# Side-chain substitutions in a minibinder against an Alkalimonas YceI-like protein

The target was a YceI-like domain-containing protein from Alkalimonas, and the sequence used may represent a single domain of it. The site spanned a group of strands, a neighbouring helical region and the loops around them.

Target sequence: MKALFSSLALLVSLSTQASWQLDNSQSRLDFVSLKNEVAAEVHQFSQLKGHWQDDGSLSIEIAVAGLQTHIPIRDDRMWQYLFQLDDYPLITATGTVSPDAVADLAVGSSKSLRVPLQLTIVGQSQRVQSEVLVTRLGESTIQVHTQAPVMVNGAQFGLTEGLNRLRDLAGLQSINPMVPVTFTVRFEK

Starting sequence of the 65-residue minibinder: SRLTEEEIAQLRRIIRRGRLEIEFRLSIAEEEGMSAEEAAREVRKIIEKFGQMIIDYLIEVARNQ

Here is the predicted structure of the unmutated complex.
């Protein structure tokens, strides 16, 4: 007589951690390149996704192929020599932010937070600080934007040689490795 | 004159990068439960971007021959 294995798949209604999901269509990330000490240009990444979980874990992915400098040869050079898109298709930012930090935020109100993030570019990880303004737009909608730029030091990610290559290809005297970053990110629940 | 091996390699890089962006966009569409019509509009934007890059590169190659 064969014993029947009764696997009771207990559908435990574990509290699925409700997650805030990044709304790509309402989000953007800008960064500034400073050339020849005096000329600044703003570039953007347009393809983002991310989650913020009830346990506080935050994960943002930025598609490197979504780079937009509005000059196609510049996009191509940055993909090849700076970001190494074929090997490192994603930039990531991870962190921990308790949802309690915004639990009492009324609709229409704003609150400043300092959010430490681990930023990974070309496989190199560094901690950065992000000072953000969080606004509750609705019961299930928050918007986060930089109150001050995040200062990203390209040299800390091993980007100096790529920046020098871009400088030389563009006939520039300098490209500053300190890169100001601003963003607006909308989360929906 | 014919396209060189390096010119063909560059065209292939543009195509591969377009594929990477489309794949990322479709992963967003999957997570957001996007309709087929909405996904098509977003993918069209990416195709137009990389298609224009291919055309511009071929025009530049022709100018330099």
């Amino acid at each position: 007589m064969k014993a029947l294995f009764s696997s009771l798949a207990l559908l435990v209604s574990l509290s699925t951690q409700a997650s805030w999901q990044l709304d790509n269509s309402q989000s953007r990330l800008d960064f500034v390149s400073l050339k020849n000490e005096v000329a600044a240009e703003v570039h953007q990444f347009s393809q983002l996704k991310g989650h913020w979980q009830d346990d506080g874990s935050l994960s943002i992915e930025i598609a490197v192929a979504g780079l937009q400098t509005h000059i196609p040869i510049r996009d191509d050079r940055m993909w090849q020599y700076l970001f190494q898109l074929d090997d490192y298709p994603l930039i990531t930012a991870t962190g921990t932010v308790s949802p309690d930090a915004v639990a009492d935020l009324a609709v229409g109100s704003s609150k400043s937070l300092r959010v430490p993030l681990q930023l990974t570019i070309v496989g190199q990880s560094q901690r950065v600080q992000s000072e953000v303004l969080v606004t509750r737009l609705g019961e299930s909608t928050i918007q986060v934007h930089t109150q001050a730029p995040v200062m990203v030091n390209g040299a800390q990610f091993g980007l100096t040689e790529g920046l020098n290559r871009l400088r030389d290809l563009a006939g520039l005297q300098s490209i500053n490795p300190m890169v100001p970053v601003t963003f607006t990110v909308r989360f929906e629940k | 004159s014919r396209l060189t091996e390096e010119e063909i390699a560059q065209l292939r890089r543009i195509i591969r990068r377009g594929r990477l962006e489309i794949e990322f966009r479709l992963s967003i569409a999957e997570e957001e439960g996007m309709s087929a019509e909405e996904a098509a509009r977003e993918v069209r934007k990416i195709i137009e971007k990389f298609g224009q890059m291919i055309i511009d590169y071929l025009i530049e190659v022709a100018r330099n021959q």

All structures and binding outcomes described here were computed predictions, and none was measured.

In the starting model, binder helix 1 ran across the site. Its earlier residues met target D76, W79, L85 and D86, while its later residues lay over the strands around target Q47, K49 and H51. From binder helix 2, F50 and M53 rested against target W79. Each trial made a substitution in the current lead, the best design up to that point, and was judged against it.

## Helix 1 over the target strands

In trial 1, E31S was predicted to be tolerated, with no clear gain, so the starting design remained the current lead. Binder E31 had lain against target K49, forming a salt bridge with it and a hydrogen bond to target H51. Serine gave up these contacts and made a backbone hydrogen bond to target Q21. Elsewhere, binder E21 gained a hydrogen bond to target Q47, and binder I28 lost its packing against target K49. The salt bridge thus appeared dispensable, perhaps because the new polar contacts compensated.

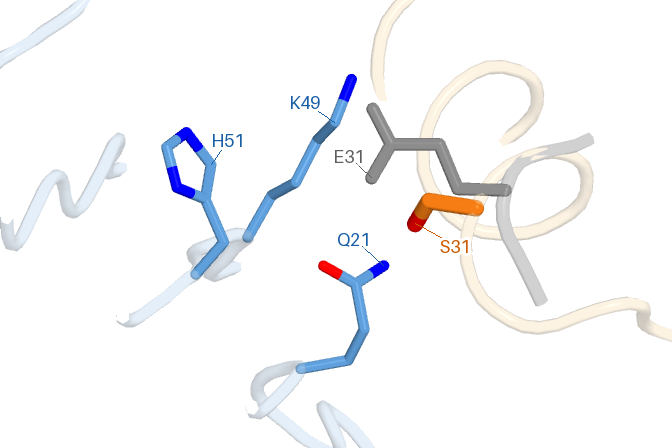
Binder E31S is shown with the old side chain in gray, the new one in orange and target Q21, K49 and H51 in blue. These views use one predicted model apiece and draw its polar contacts as dashes; a bond that most other predictions lack is treated as absent in the text.

F24V, in trial 2, was predicted to be severely damaging. Binder F24 had nestled among target Q47, L48, K49, E61, A63 and L90, and with valine the binder could not be placed reliably. A phenyl ring can cover both hydrophobic residues and the aliphatic stems of polar ones, a surface that the short, branched valine probably could not span.

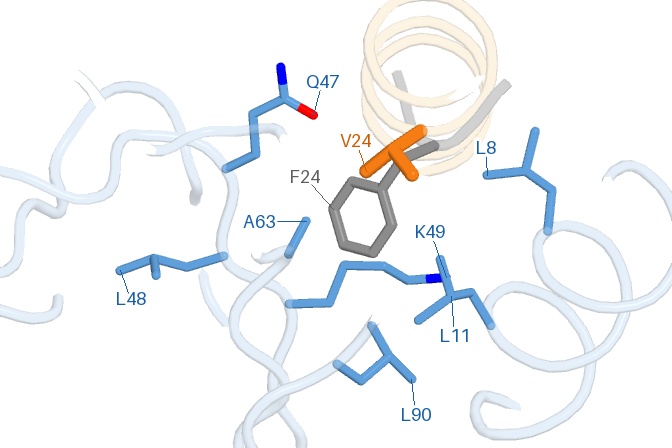
Binder F24V is shown with target residues including Q47, L48, K49, A63 and L90.

Trial 3 introduced E21G, which was predicted to be advantageous and was carried forward. The glutamate had packed against target Q47 and A65, whereas glycine only grazed them. Meanwhile, binder K49 on helix 2 gained a hydrogen bond to the backbone of target L67 and a salt bridge with target D75. Glycine usually destabilizes a helix, but removing this side chain may have given helix 2 room to engage the target.

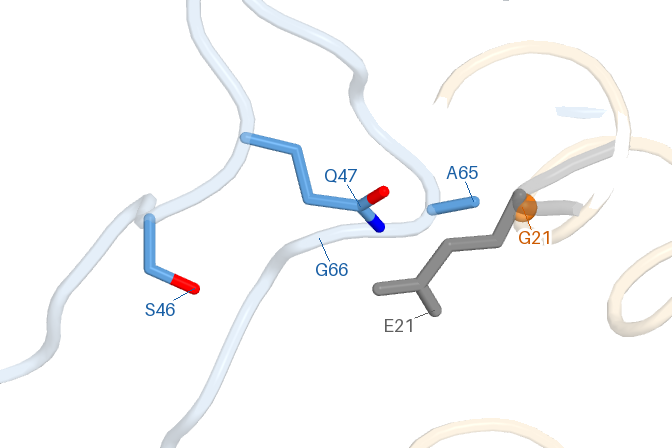
Binder E21G is shown beside target S46, Q47, A65 and G66.

The E31L variant of trial 4 was expected to be a much weaker binder. In the current lead, binder E31 contacted target Q21 and H51, with a backbone hydrogen bond to the former, a hydrogen bond to the latter and a salt bridge to target K49. Leucine retained only the backbone bond. Because serine had been tolerated with that same remaining contact, albeit before E21G, the penalty may have come from placing a larger, nonpolar group in polar surroundings.

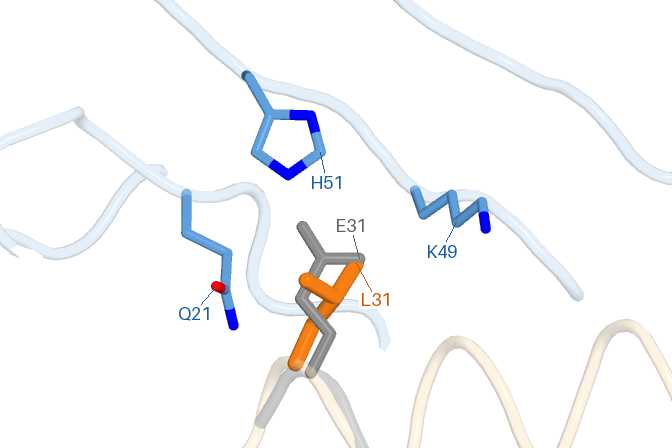
Binder E31L is shown beside target Q21, K49 and H51.

In trial 5, I28R was far inferior by the score. Binder I28, a helical turn beyond F24, had fitted against target N24, Q47 and K49, and the arginine variant yielded no dependable model of the complex. A long, positive side chain next to target K49 could have both introduced repulsion and disrupted compact packing.

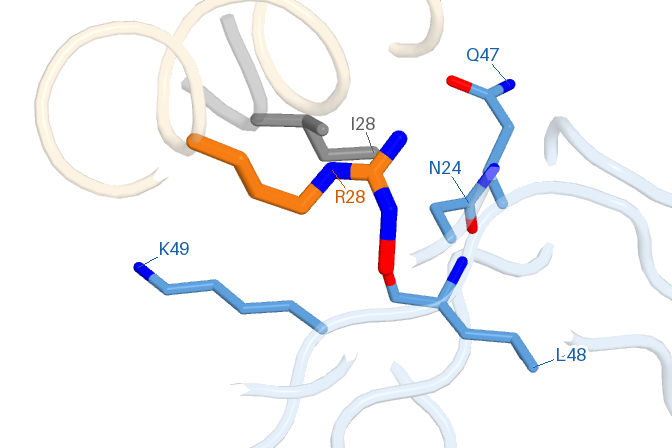
Binder I28R is shown with target N24, Q47, L48 and K49.

Trial 6 tested F24L, and the substitution was predicted to be highly damaging. The ring's contacts with the target strands and target L90 gave way to an uncertain binding arrangement. Leucine is hydrophobic and well suited to helices, so this result and that of valine suggested that the position needed the size or flat shape of phenylalanine.

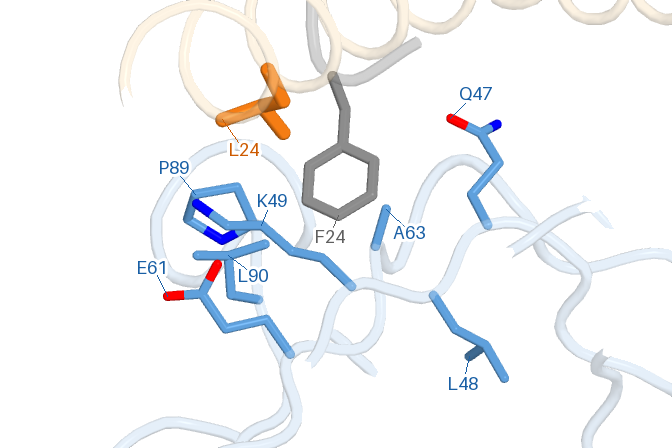
Binder F24L is shown among target Q47, L48, K49, E61, A63, P89 and L90.

With E31M, in trial 7, the design was expected to be a far weaker binder. Glutamate had engaged target Q21, K49 and H51, but no trustworthy contacts could be assigned to methionine. Although flexible and of similar length, methionine is uncharged and a poor hydrogen-bonding partner. As with leucine, this polar patch seemed to disfavor a sizeable hydrophobic residue.

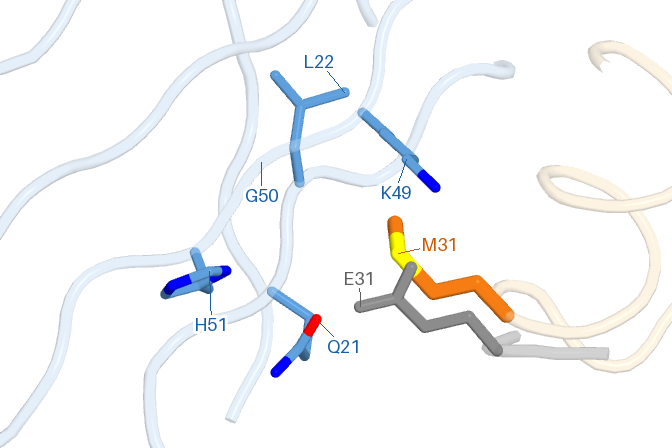
Binder E31M is shown with target Q21, L22, K49, G50 and H51.

## Helix 2, the strand surface and the target's helical region

K49A, made on binder helix 2 in trial 8, was inferior by the score. The lysine had reached the backbone of target L67 and paired with target D75, whereas alanine made no persistent contact. A methyl group offers neither the reach nor the charge for those interactions, which plausibly accounted for the decline.

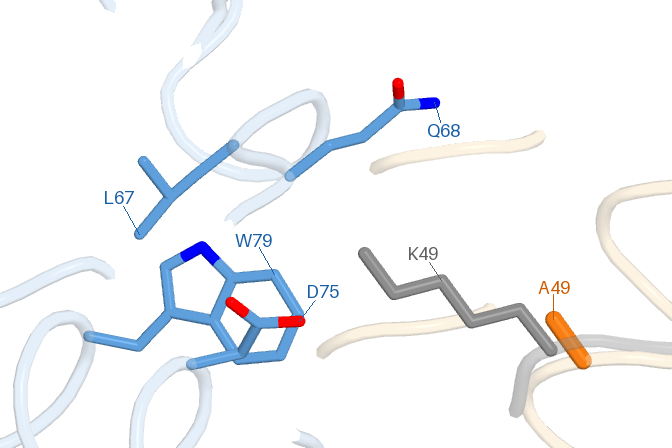
Binder K49A is shown with target L67, Q68, D75 and W79.

In trial 9, F24D on helix 1 was predicted to be strongly damaging. Where phenylalanine had covered the patch around target L48, A63 and L90, the aspartate variant had no well-defined placement. Aspartate presumably shared the shortcoming of valine and leucine, the lack of a broad ring, and would also have brought a negative charge near target E61.

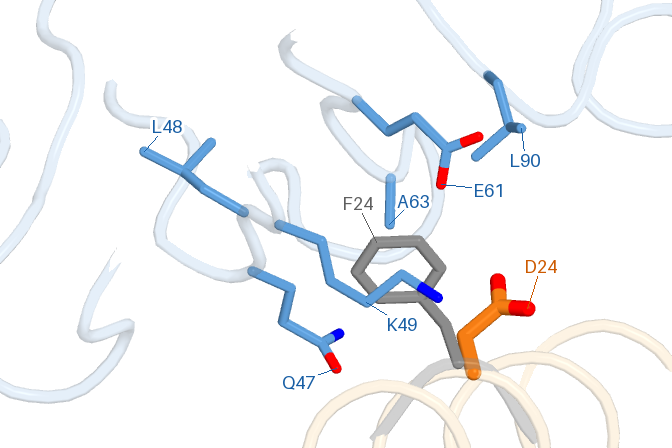
Binder F24D, laid onto the earlier design's pose, is shown with target Q47, L48, K49, E61, A63 and L90.

R13Y, in trial 10, gave a design that was far inferior by the score. Binder R13, early in helix 1, had only brushed target Q80 and D86, yet with tyrosine the complex could no longer be modelled with confidence. Such light contacts did not explain so large an effect. The loss of positive charge near acidic target residues, or the bulk of a rigid ring, may have contributed.

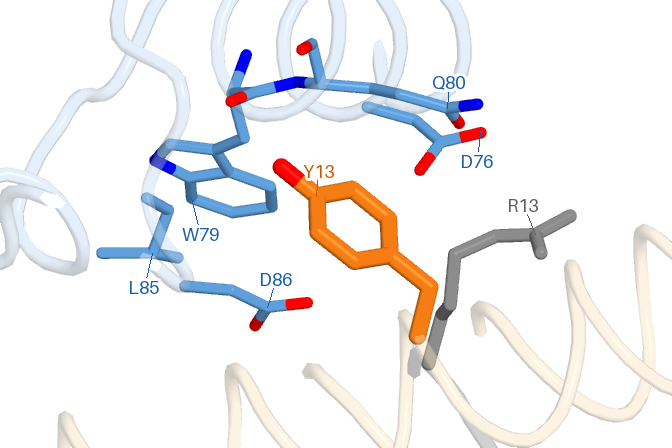
Binder R13Y is shown with target D76, W79, Q80, L85 and D86.

The K49R variant of trial 11 was expected to be a stronger binder and became the current lead, with E21G retained. Like lysine, arginine bonded to the backbone of target L67 and formed a salt bridge with target D75. It added a hydrogen bond to the backbone of target A65 and packing against target W79. The likely advantage lay in its flat guanidinium group, which can donate hydrogen bonds in several directions and lie against an aromatic ring.

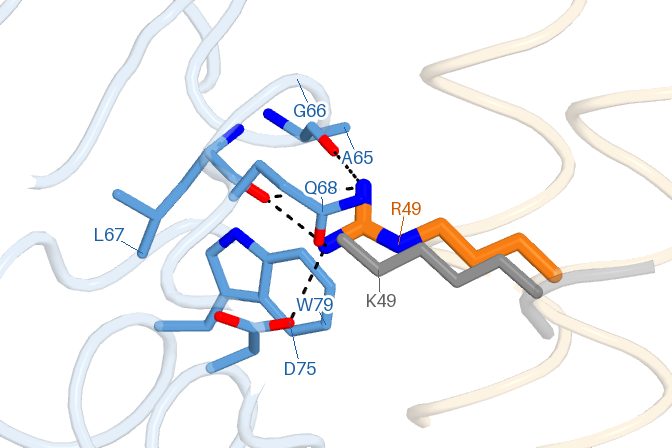
Binder K49R is shown among target A65, G66, L67, Q68, D75 and W79.

Trial 12 made the substitution R49L, which was predicted to be severely damaging. Arginine had linked helix 2 to target A65, L67, D75 and W79, while leucine left the binder's position unresolved. Leucine could in principle pack against tryptophan, but its side chain cannot bond to backbone carbonyls or pair with aspartate. Together with alanine, it pointed to a need for a long, positive hydrogen-bond donor.

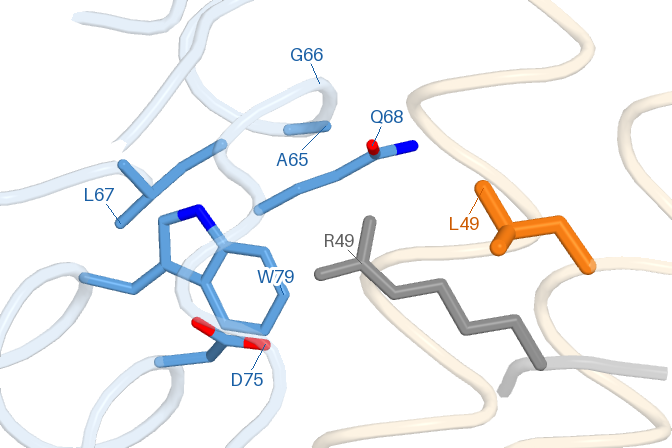
Binder R49L is shown among target A65, G66, L67, Q68, D75 and W79.

## Helix 1 beside target W79, Q80 and L85

In trial 13, R13N was expected to give a weaker binder. The glancing contacts of binder R13 with target Q80 and D86 disappeared, and the shorter asparagine found no lasting partner. The penalty was smaller than for tyrosine. Both substitutions removed a flexible, positive side chain, so longer-range attraction to the target may have mattered, although the contacts alone did not establish this.

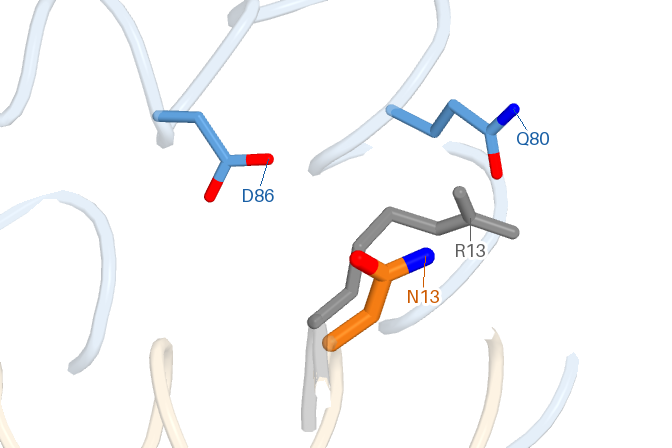
Binder R13N is shown beside target Q80 and D86.

R17Y, in trial 14, was superior by the score and joined E21G + K49R in the current lead. Binder R17 had formed a salt bridge with target D76 and leaned against target W79 and L85. Tyrosine kept the packing without the salt bridge. In addition, binder R13 now lay against target Q80 and hydrogen-bonded to it, while binder R49 lost its bond to the backbone of target A65. An aromatic ring may have suited the tryptophan and leucine surface better, though the closer engagement of R13 could also have helped.

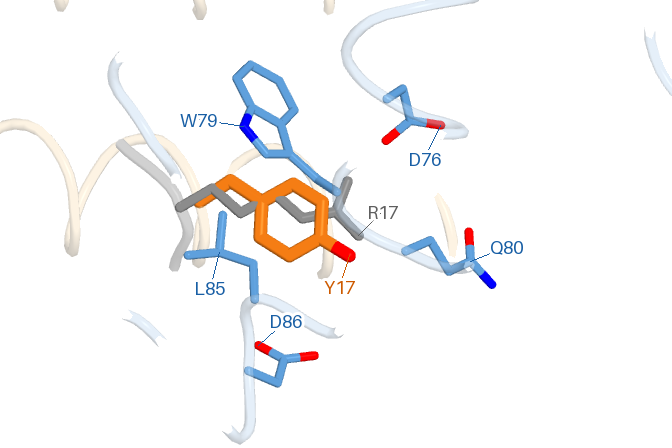
Binder R17Y is shown with target D76, W79, Q80, L85 and D86.

In trial 15, Y17W was predicted to be tolerated but about neutral, and tyrosine was retained. Tryptophan preserved the packing against target W79 and L85, extended it to target D76 and Q80, and made a hydrogen bond to target D86. The wider footprint brought no evident benefit, possibly because tyrosine already supplied the packing that mattered.

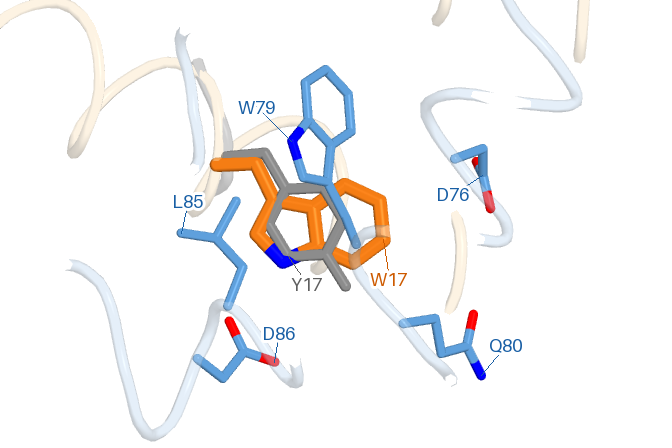
Binder Y17W is shown with target D76, W79, Q80, L85 and D86.

## The interface as a whole

The best design overall carried R17Y + E21G + K49R. It was far superior to the starting design by the score, and its interface was predicted with confidence.

Final sequence: SRLTEEEIAQLRRIIRYGRLGIEFRLSIAEEEGMSAEEAAREVRKIIERFGQMIIDYLIEVARNQ

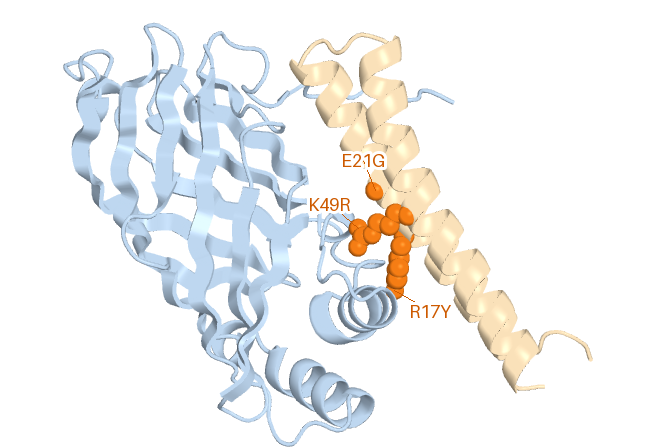
The whole final complex is shown with the target in pale blue, the binder in pale orange and the side chains that differ from the start as orange spheres.

Over the target strands, the predictions favored phenylalanine at binder position 24, where smaller aliphatic or acidic residues fared badly. They preferred isoleucine to arginine at binder position 28, and a polar residue, glutamate or serine, to leucine or methionine at 31. Glycine was favored over glutamate at binder position 21, possibly because it left room for helix 2.

At the target's helical region, the predictions favored a long, positive side chain at binder position 49, with arginine the best of those tried, to meet target D75, W79 and the L67 backbone. They also favored tyrosine or tryptophan at binder position 17, against target W79 and L85, and arginine at 13, beside target Q80. Binder Q10, R16, L20, S27, E32, F50 and M53 made contacts too, but their preferences went untested. The changes to avoid, according to the predictions, were removing the ring at binder position 24, placing arginine at 28 or a hydrophobic residue at 31, and replacing the positive side chains at 13 and 49 with neutral ones.